Minibinder design against an archaeal putative phage metallopeptidase domain-containing protein

The target is a putative phage metallopeptidase domain-containing protein from Archaea, or possibly one domain of it.

Target sequence: MGIKYYPADDVKKDAEDIVNTLKWLHVDFNNLGFLRSKGSTGRGTIARCHALGKAMQMAMGRTKGFYLIEVIHEKFDSLPKHEQMKTIIHELMHIPKTFGGGFIHHDVVCEDNVVVVYDHYTNLKQNSQTSPVPYDVKKHIEEKPKRVFVRQRRWF

Starting binder: SEREERRQDARDDRNDERYLEGKVAKLMQLPPEERGRELRRLYEEHRRRIEARIRRARSARQRARLEDMLASNDAYAAQFRLQMEGWDQ

Here is the predicted structure of the unmutated complex.
């Protein structure tokens, strides 16, 4: 009867939109995971940002960190969309520009700063319109994506 | 005292780090197809080590800290299990 975890692809899509809109180039989605947890009762926590422990990072020979954003189903899923977006921004703001496994703490990542970032994000979405740029498919071989996916998931 | 508890926390953390380093080094010597099962086993072992530390915790501060570590261990175990489809299925 423990906590159960699920992929949070909806949160990943929202995070990608945020990162692309704000131009947060340091956020490496190959080393950032998204989970939803169910079965956490009585907790006030809405979401968490985890950083892979230093021992595991060093023992695996990594020069980059690996972060997880976890949303807690019982608290996160009932939020209005704009509160969900602020929550995701909050968790992303914990990730340093070095992406090295460290963590920006709550004395810097605070509600006032999150609101400023959120307002900036919404202003960019409302005031910035770009036409889709056609993707040049002539350069791509469609069979290869499976192997890239498998290699990334087995890094270990 | 809290200062003594923090020193004990640091010692226990260093012991767990050494344990993990040794286990991961051996795991990386395995063929890639065997690493998924061994990584799952390592997270289960690490979970049990954290649980043993929780049982020995002498204060609410120590227990809360260790419970956060346990939650993070479980989240990473789940992340790798989901990415490595079939490794625990």
């Amino acid at each position: 009867m423990g906590i159960k975890y699920y992929p949070a692809d909806d949160v990943k899509k929202d995070a990608e939109d945020i990162v692309n809109t704000l131009k947060w180039l340091h956020v490496d989605f190959n080393n950032l995971g998204f989970l939803r947890s169910k079965g956490s009762t009585g907790r006030g926590t809405i979401a968490r940002c985890h950083a892979l422990g230093k021992a595991m990072q060093m023992a695996m020979g990594r020069t980059k960190g690996f972060y997880l954003i976890e949303v807690i189903h019982e608290k996160f899923d009932s939020l209005p969309k704009h509160e969900q977006m602020k929550t995701i921004i909050h968790e992303l703001m914990h990730i340093p520009k070095t992406f090295g496994g460290g963590f920006i703490h709550h004395d810097v990542v605070c509600e006032d700063n999150v609101v400023v970032v959120y307002d900036h994000y919404t202003n960019l979405k409302q005031n910035s319109q770009t036409s889709p740029v056609p993707y040049d498919v002539k350069k791509h071989i469609e069979e290869k994506p499976k192997r890239v996916f498998v290699r990334q998931r087995r890094w270990f | 005292s809290e200062r003594e508890e923090r020193r004990q926390d640091a010692r226990d953390d260093r012991n767990d780090e050494r344990y993990l380093e040794g286990k991961v080094a051996k795991l990386m010597q395995l063929p890639p197809e065997e690493r998924g099962r061994e990584l799952r086993r390592l997270y289960e072992e690490h979970r049990r080590r954290i649980e043993a530390r929780i049982r020995r915790a002498r204060s609410a501060r120590q227990r809360a800290r260790l419970e956060d570590m346990l939650a993070s261990n479980d989240a990473y175990a789940a992340q790798f299990r989901l990415q490595m489809e079939g490794w625990d299925q």

All structures and outcomes here are computed rather than measured, so every effect on binding is a prediction.

When it comes to A71Y+F80L, predicted binding gets worse than with the starting design. On binder helix 3, A71 only grazes target Y5 and H50, while the tyrosine reaches target I3 and R48. Leucine at 80 gives up the phenylalanine's contact with target F66. Either change could be responsible, and the starting design remains the baseline.

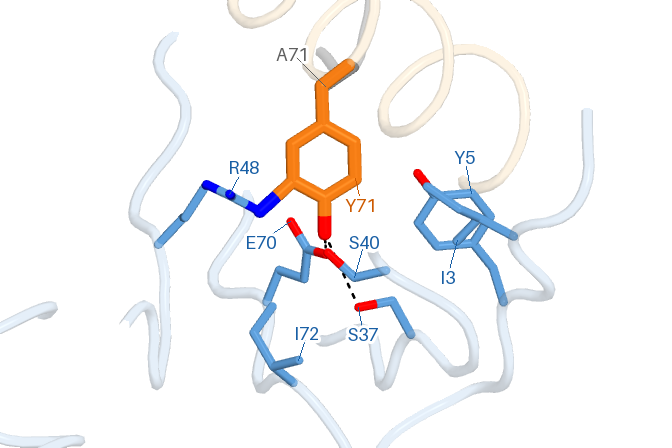
A71Y, with the old side chain gray, the new one orange and target residues, including I3, Y5 and R48, blue. In every panel, a dashed line is a polar contact in that particular model; the discussion ignores those that don't recur across predictions.

Checked in silico, L27V+A75Y looks like a large downgrade. In the baseline, L27 on binder helix 1 has no lasting target contact, while A75 on helix 3 rests against target Y5 and H50. The new design cannot be placed reliably on the target, so crowding by the much larger tyrosine is only a guess.

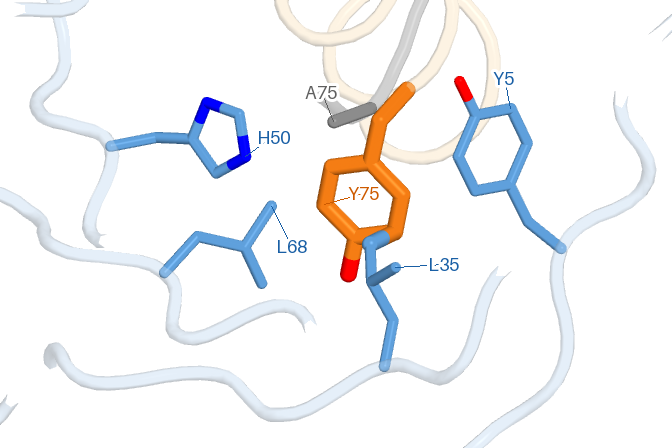
A75Y beside target Y5, L35, H50 and L68.

A quick pass on L27V alone predicts little effect on binding. The binder shifts, but neither side chain holds a target contact. This points to A75Y as the likely cause of the previous loss. L27V is not kept.

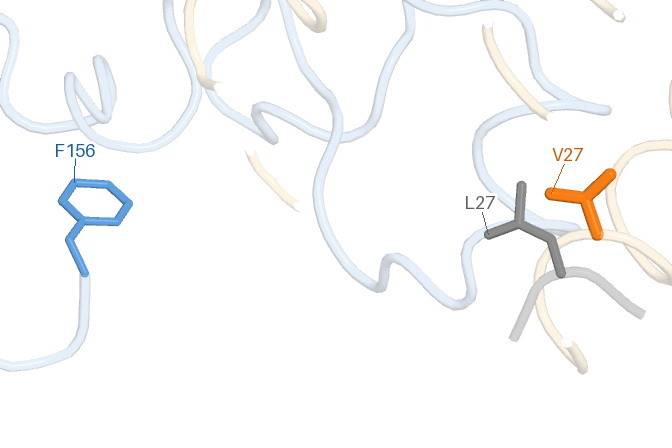
L27V with target F156.

The E33L+A75L design, compared with the baseline, is predicted to bind worse. Position 33 on binder helix 2 stays out of the interface. Leucine at 75 keeps the alanine's contacts with target Y5 and H50 and adds target L35, L68 and E70, yet the wider reach brings the pair no benefit.

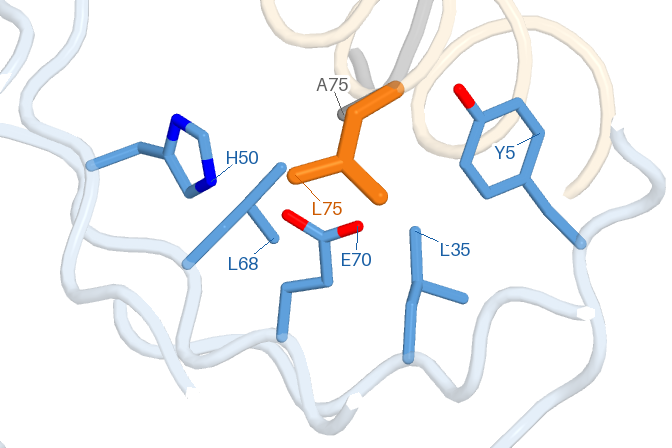
A75L, from E33L+A75L, among target Y5, L35, H50, L68 and E70.

For predicted binding, A75L alone is detrimental. The leucine meets the same target residues and the binder moves, so the loss does not require E33L. Alanine probably lets helix 3 lie close to the target's strands, where a bulkier side chain acts as a wedge.

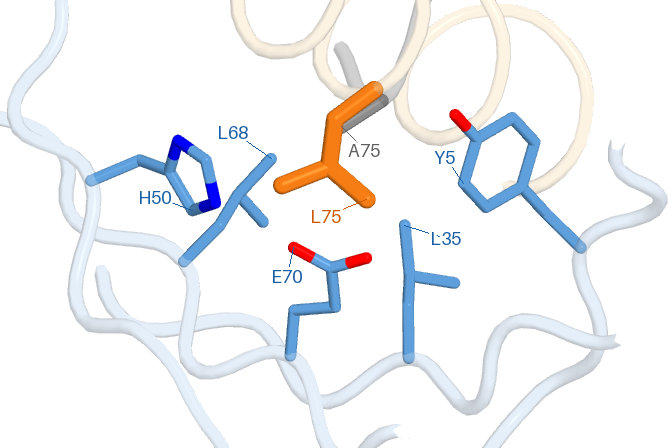
A75L alone among target Y5, L35, H50, L68 and E70.

With Q79F, modelled binding gets better. The glutamine on binder helix 3 lies against target F66 and L68; phenylalanine keeps both and extends to target G33 and L35. An aromatic ring plausibly suits this nonpolar patch better than an amide, which is costly to bury without hydrogen bonds. The binder also resettles: its L20 meets target A55, its M28 meets target G61, and its A75 leaves target Y5. Q79F joins the baseline.

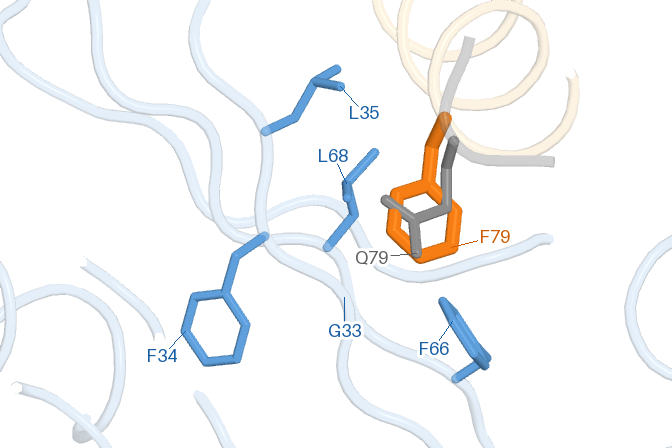
Q79F beside target G33, L35, F66 and L68.

Checked computationally, S72T+Y76F looks like an upgrade. Both changes lie on binder helix 3. Threonine preserves the serine's hydrogen bond and contact with target H50 while adding a methyl group. Phenylalanine loses the tyrosine's hydrogen bonds to the target backbone but stays nestled among target H50, A51, L52, F66 and L68.

Those bonds may not have repaid the cost of burying a hydroxyl, although neither change is tested alone. The binder shifts too, bringing its V24 onto target M56 and off M58, and its L20 off target A55 and M56. Both changes are carried forward.

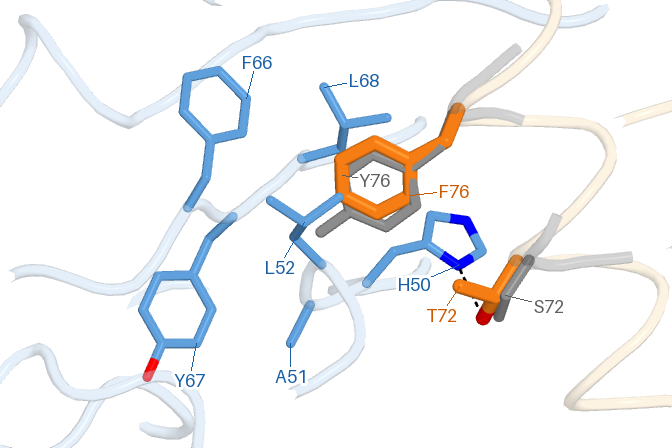
S72T+Y76F with target H50, A51, L52, F66 and L68.

On a quick pass, F80Y+L82Y seems to hurt predicted binding. On baseline helix 3, F80 sits against target L52, W155 and F156, and L82 against target Y6 and P7. Tyrosine at 80 only brushes the target, and tyrosine at 82 holds no contact. The more polar rings may fit these sites poorly, and new contacts from binder W87 to target Y5, Y6 and P7 do not make up the loss.

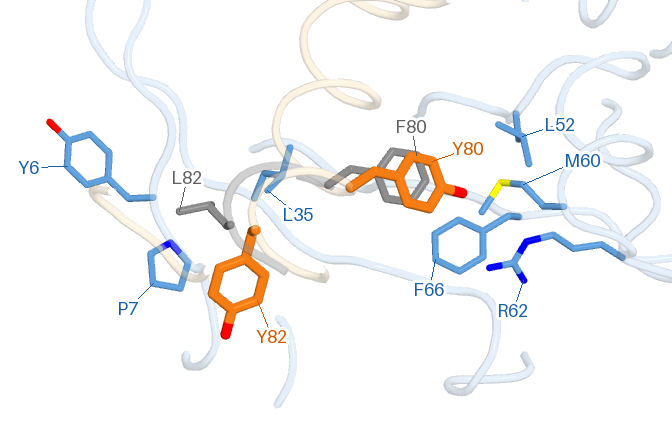
F80Y+L82Y with target Y6, P7, L52, M60, R62 and F66.

The F80L design is set against the baseline, and its computed binding is about equivalent. Leucine keeps target F156 but lets go of target L52 and W155, while binder L82 loses target Y6. A smaller nonpolar side chain appears sufficient at 80 in this background, but the baseline keeps phenylalanine.

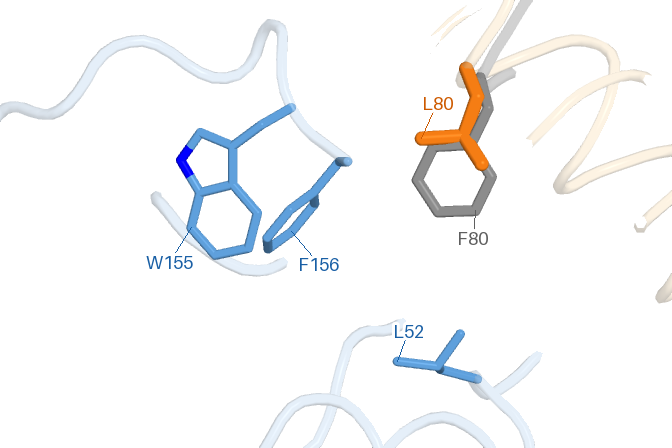
F80L near target L52, W155 and F156.

For modelled binding, V24M+D74V is roughly neutral. On binder helix 1, methionine keeps the valine's contact with target A59 and trades target M56 for M58 and G61. On helix 3, valine at 74 leans on target Y5, which the aspartate only skimmed. With no clear net gain, neither change is kept.

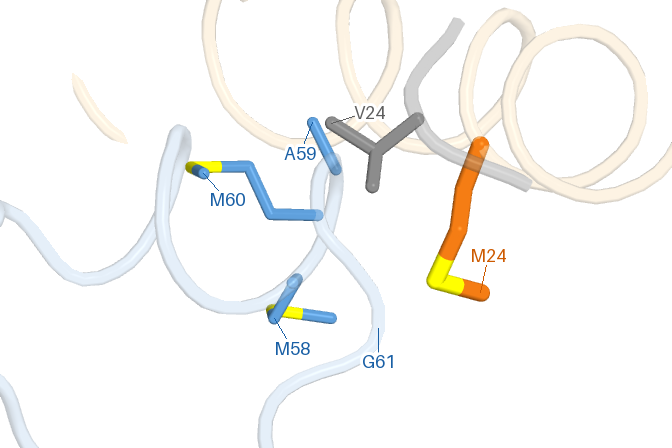
V24M near target M58, A59, M60 and G61, with the old binder laid onto the new pose.

When it comes to Y43I+L82T, predicted binding gets worse. Isoleucine on binder helix 2 retains target M56 and adds target W155, but threonine at 82 loses target Y6 and P7, and helix 1 rearranges its contacts. Both designs that replace binder L82 lose its contacts and fare worse, which suggests the leucine matters, though each carries a second change.

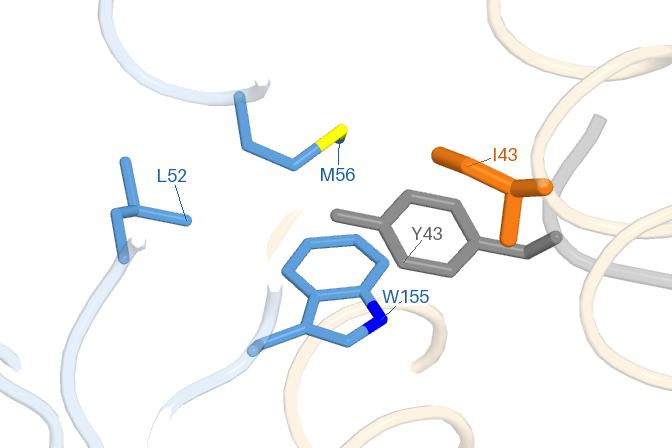
Y43I near target L52, M56 and W155.

In silico, E21K+R81K looks like a wash. On binder helix 1, the charge reversal at 21 exchanges target A55 for M58. On helix 3, lysine at 81 drops the arginine's glancing contact with target Y5. Neither site shows a charged partner on the target, which may explain the tolerance.

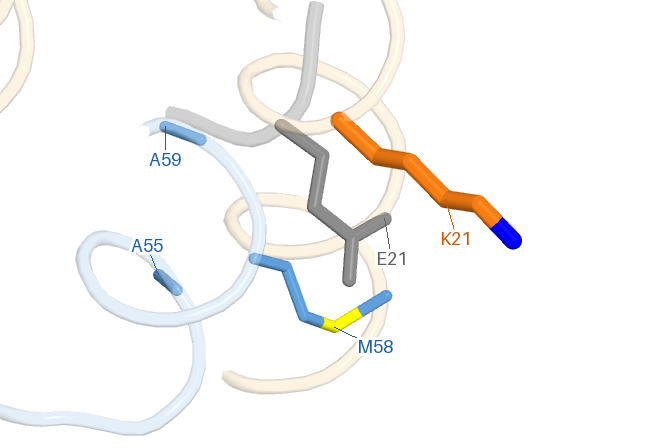
E21K near target A55, M58 and A59.

A quick pass on A75F predicts a large loss of binding. The baseline alanine touches only target H50, whereas the ring also reaches target Y5, L35, L68 and E70. As with leucine, extra contacts accompany a poorer result, consistent with too little room beneath binder helix 3.

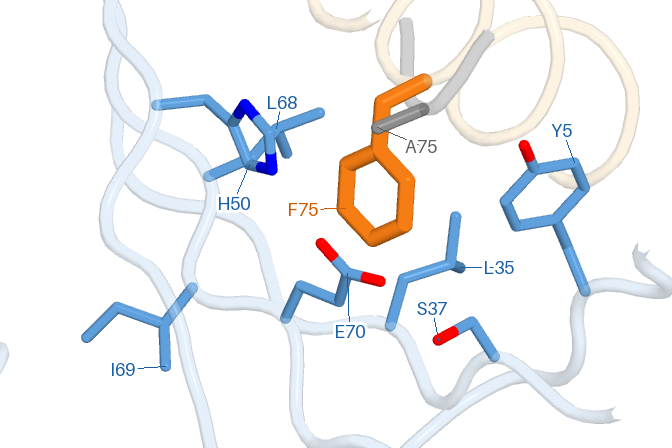
A75F among target Y5, L35, H50, L68 and E70.

The V24L+M28L design is weighed against the baseline, and its predicted binding is about the same. On binder helix 1, leucine at 24 keeps target A59 and swaps target M56 for M60 and G61, while leucine at 28 loses target F156. The binder shifts, and this helix seems able to rest in several comparable ways.

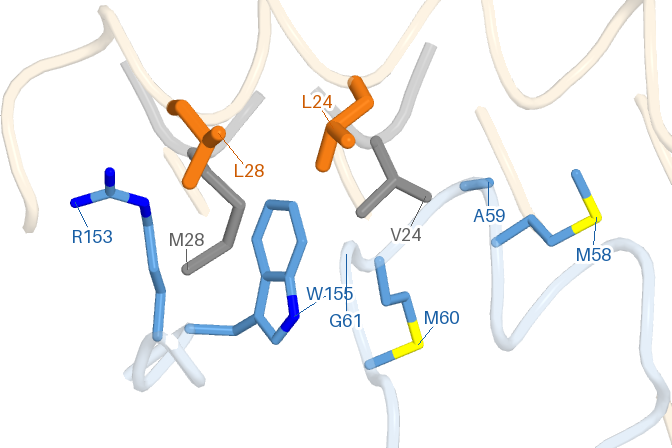
V24L+M28L with target A59, M60, G61 and W155, with the old binder laid onto the new pose.

For computed binding, M84F is about neutral. In the binder loop after helix 3, methionine and phenylalanine both touch target F156. The binder moves, but the ring finds no additional partner, so either nonpolar side chain seems to serve. The baseline stands.

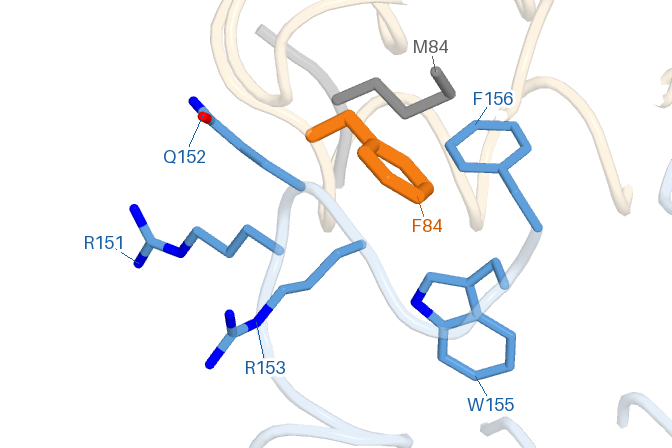
M84F near target R153, W155 and F156.

The best design overall is S72T+Y76F+Q79F, which is predicted to bind far better than the start and has a confidently modelled interface.

Final binder: SEREERRQDARDDRNDERYLEGKVAKLMQLPPEERGRELRRLYEEHRRRIEARIRRARSARQRARLEDMLATNDAFAAFFRLQMEGWDQ

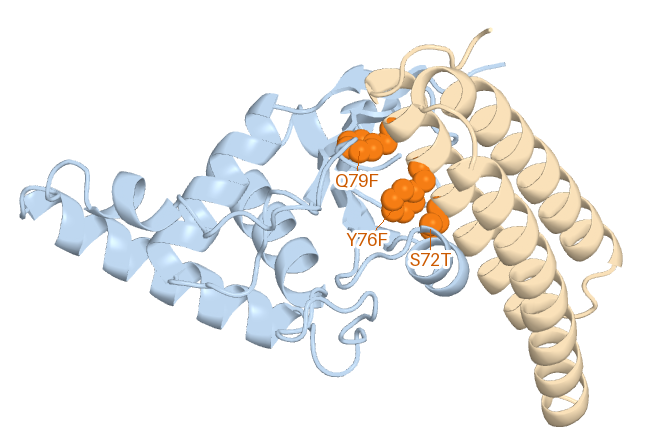
The final complex, with the target pale blue, the binder pale orange and side chains that differ from the start as orange spheres.

The predictions favor a largely nonpolar face on binder helix 3, laid close to the target's strands. Binder F79 covers target G33, L35, F66, L68 and W155, and is the only improvement traced to a single change. Binder F76, against target H50, A51, L52, F66 and L68, is favored together with T72, which hydrogen-bonds to target H50. Binder position 80 accepts phenylalanine or leucine in this setting, and L82 is probably worth keeping against target Y6 and P7. Binder positions 21, 24, 28 and 84 tolerate the changes tried without clear gain.

Above all, the predictions favor a small residue at binder position 75, where alanine beats every larger side chain tried. They also argue, less firmly, against more polar replacements at 80 and 82.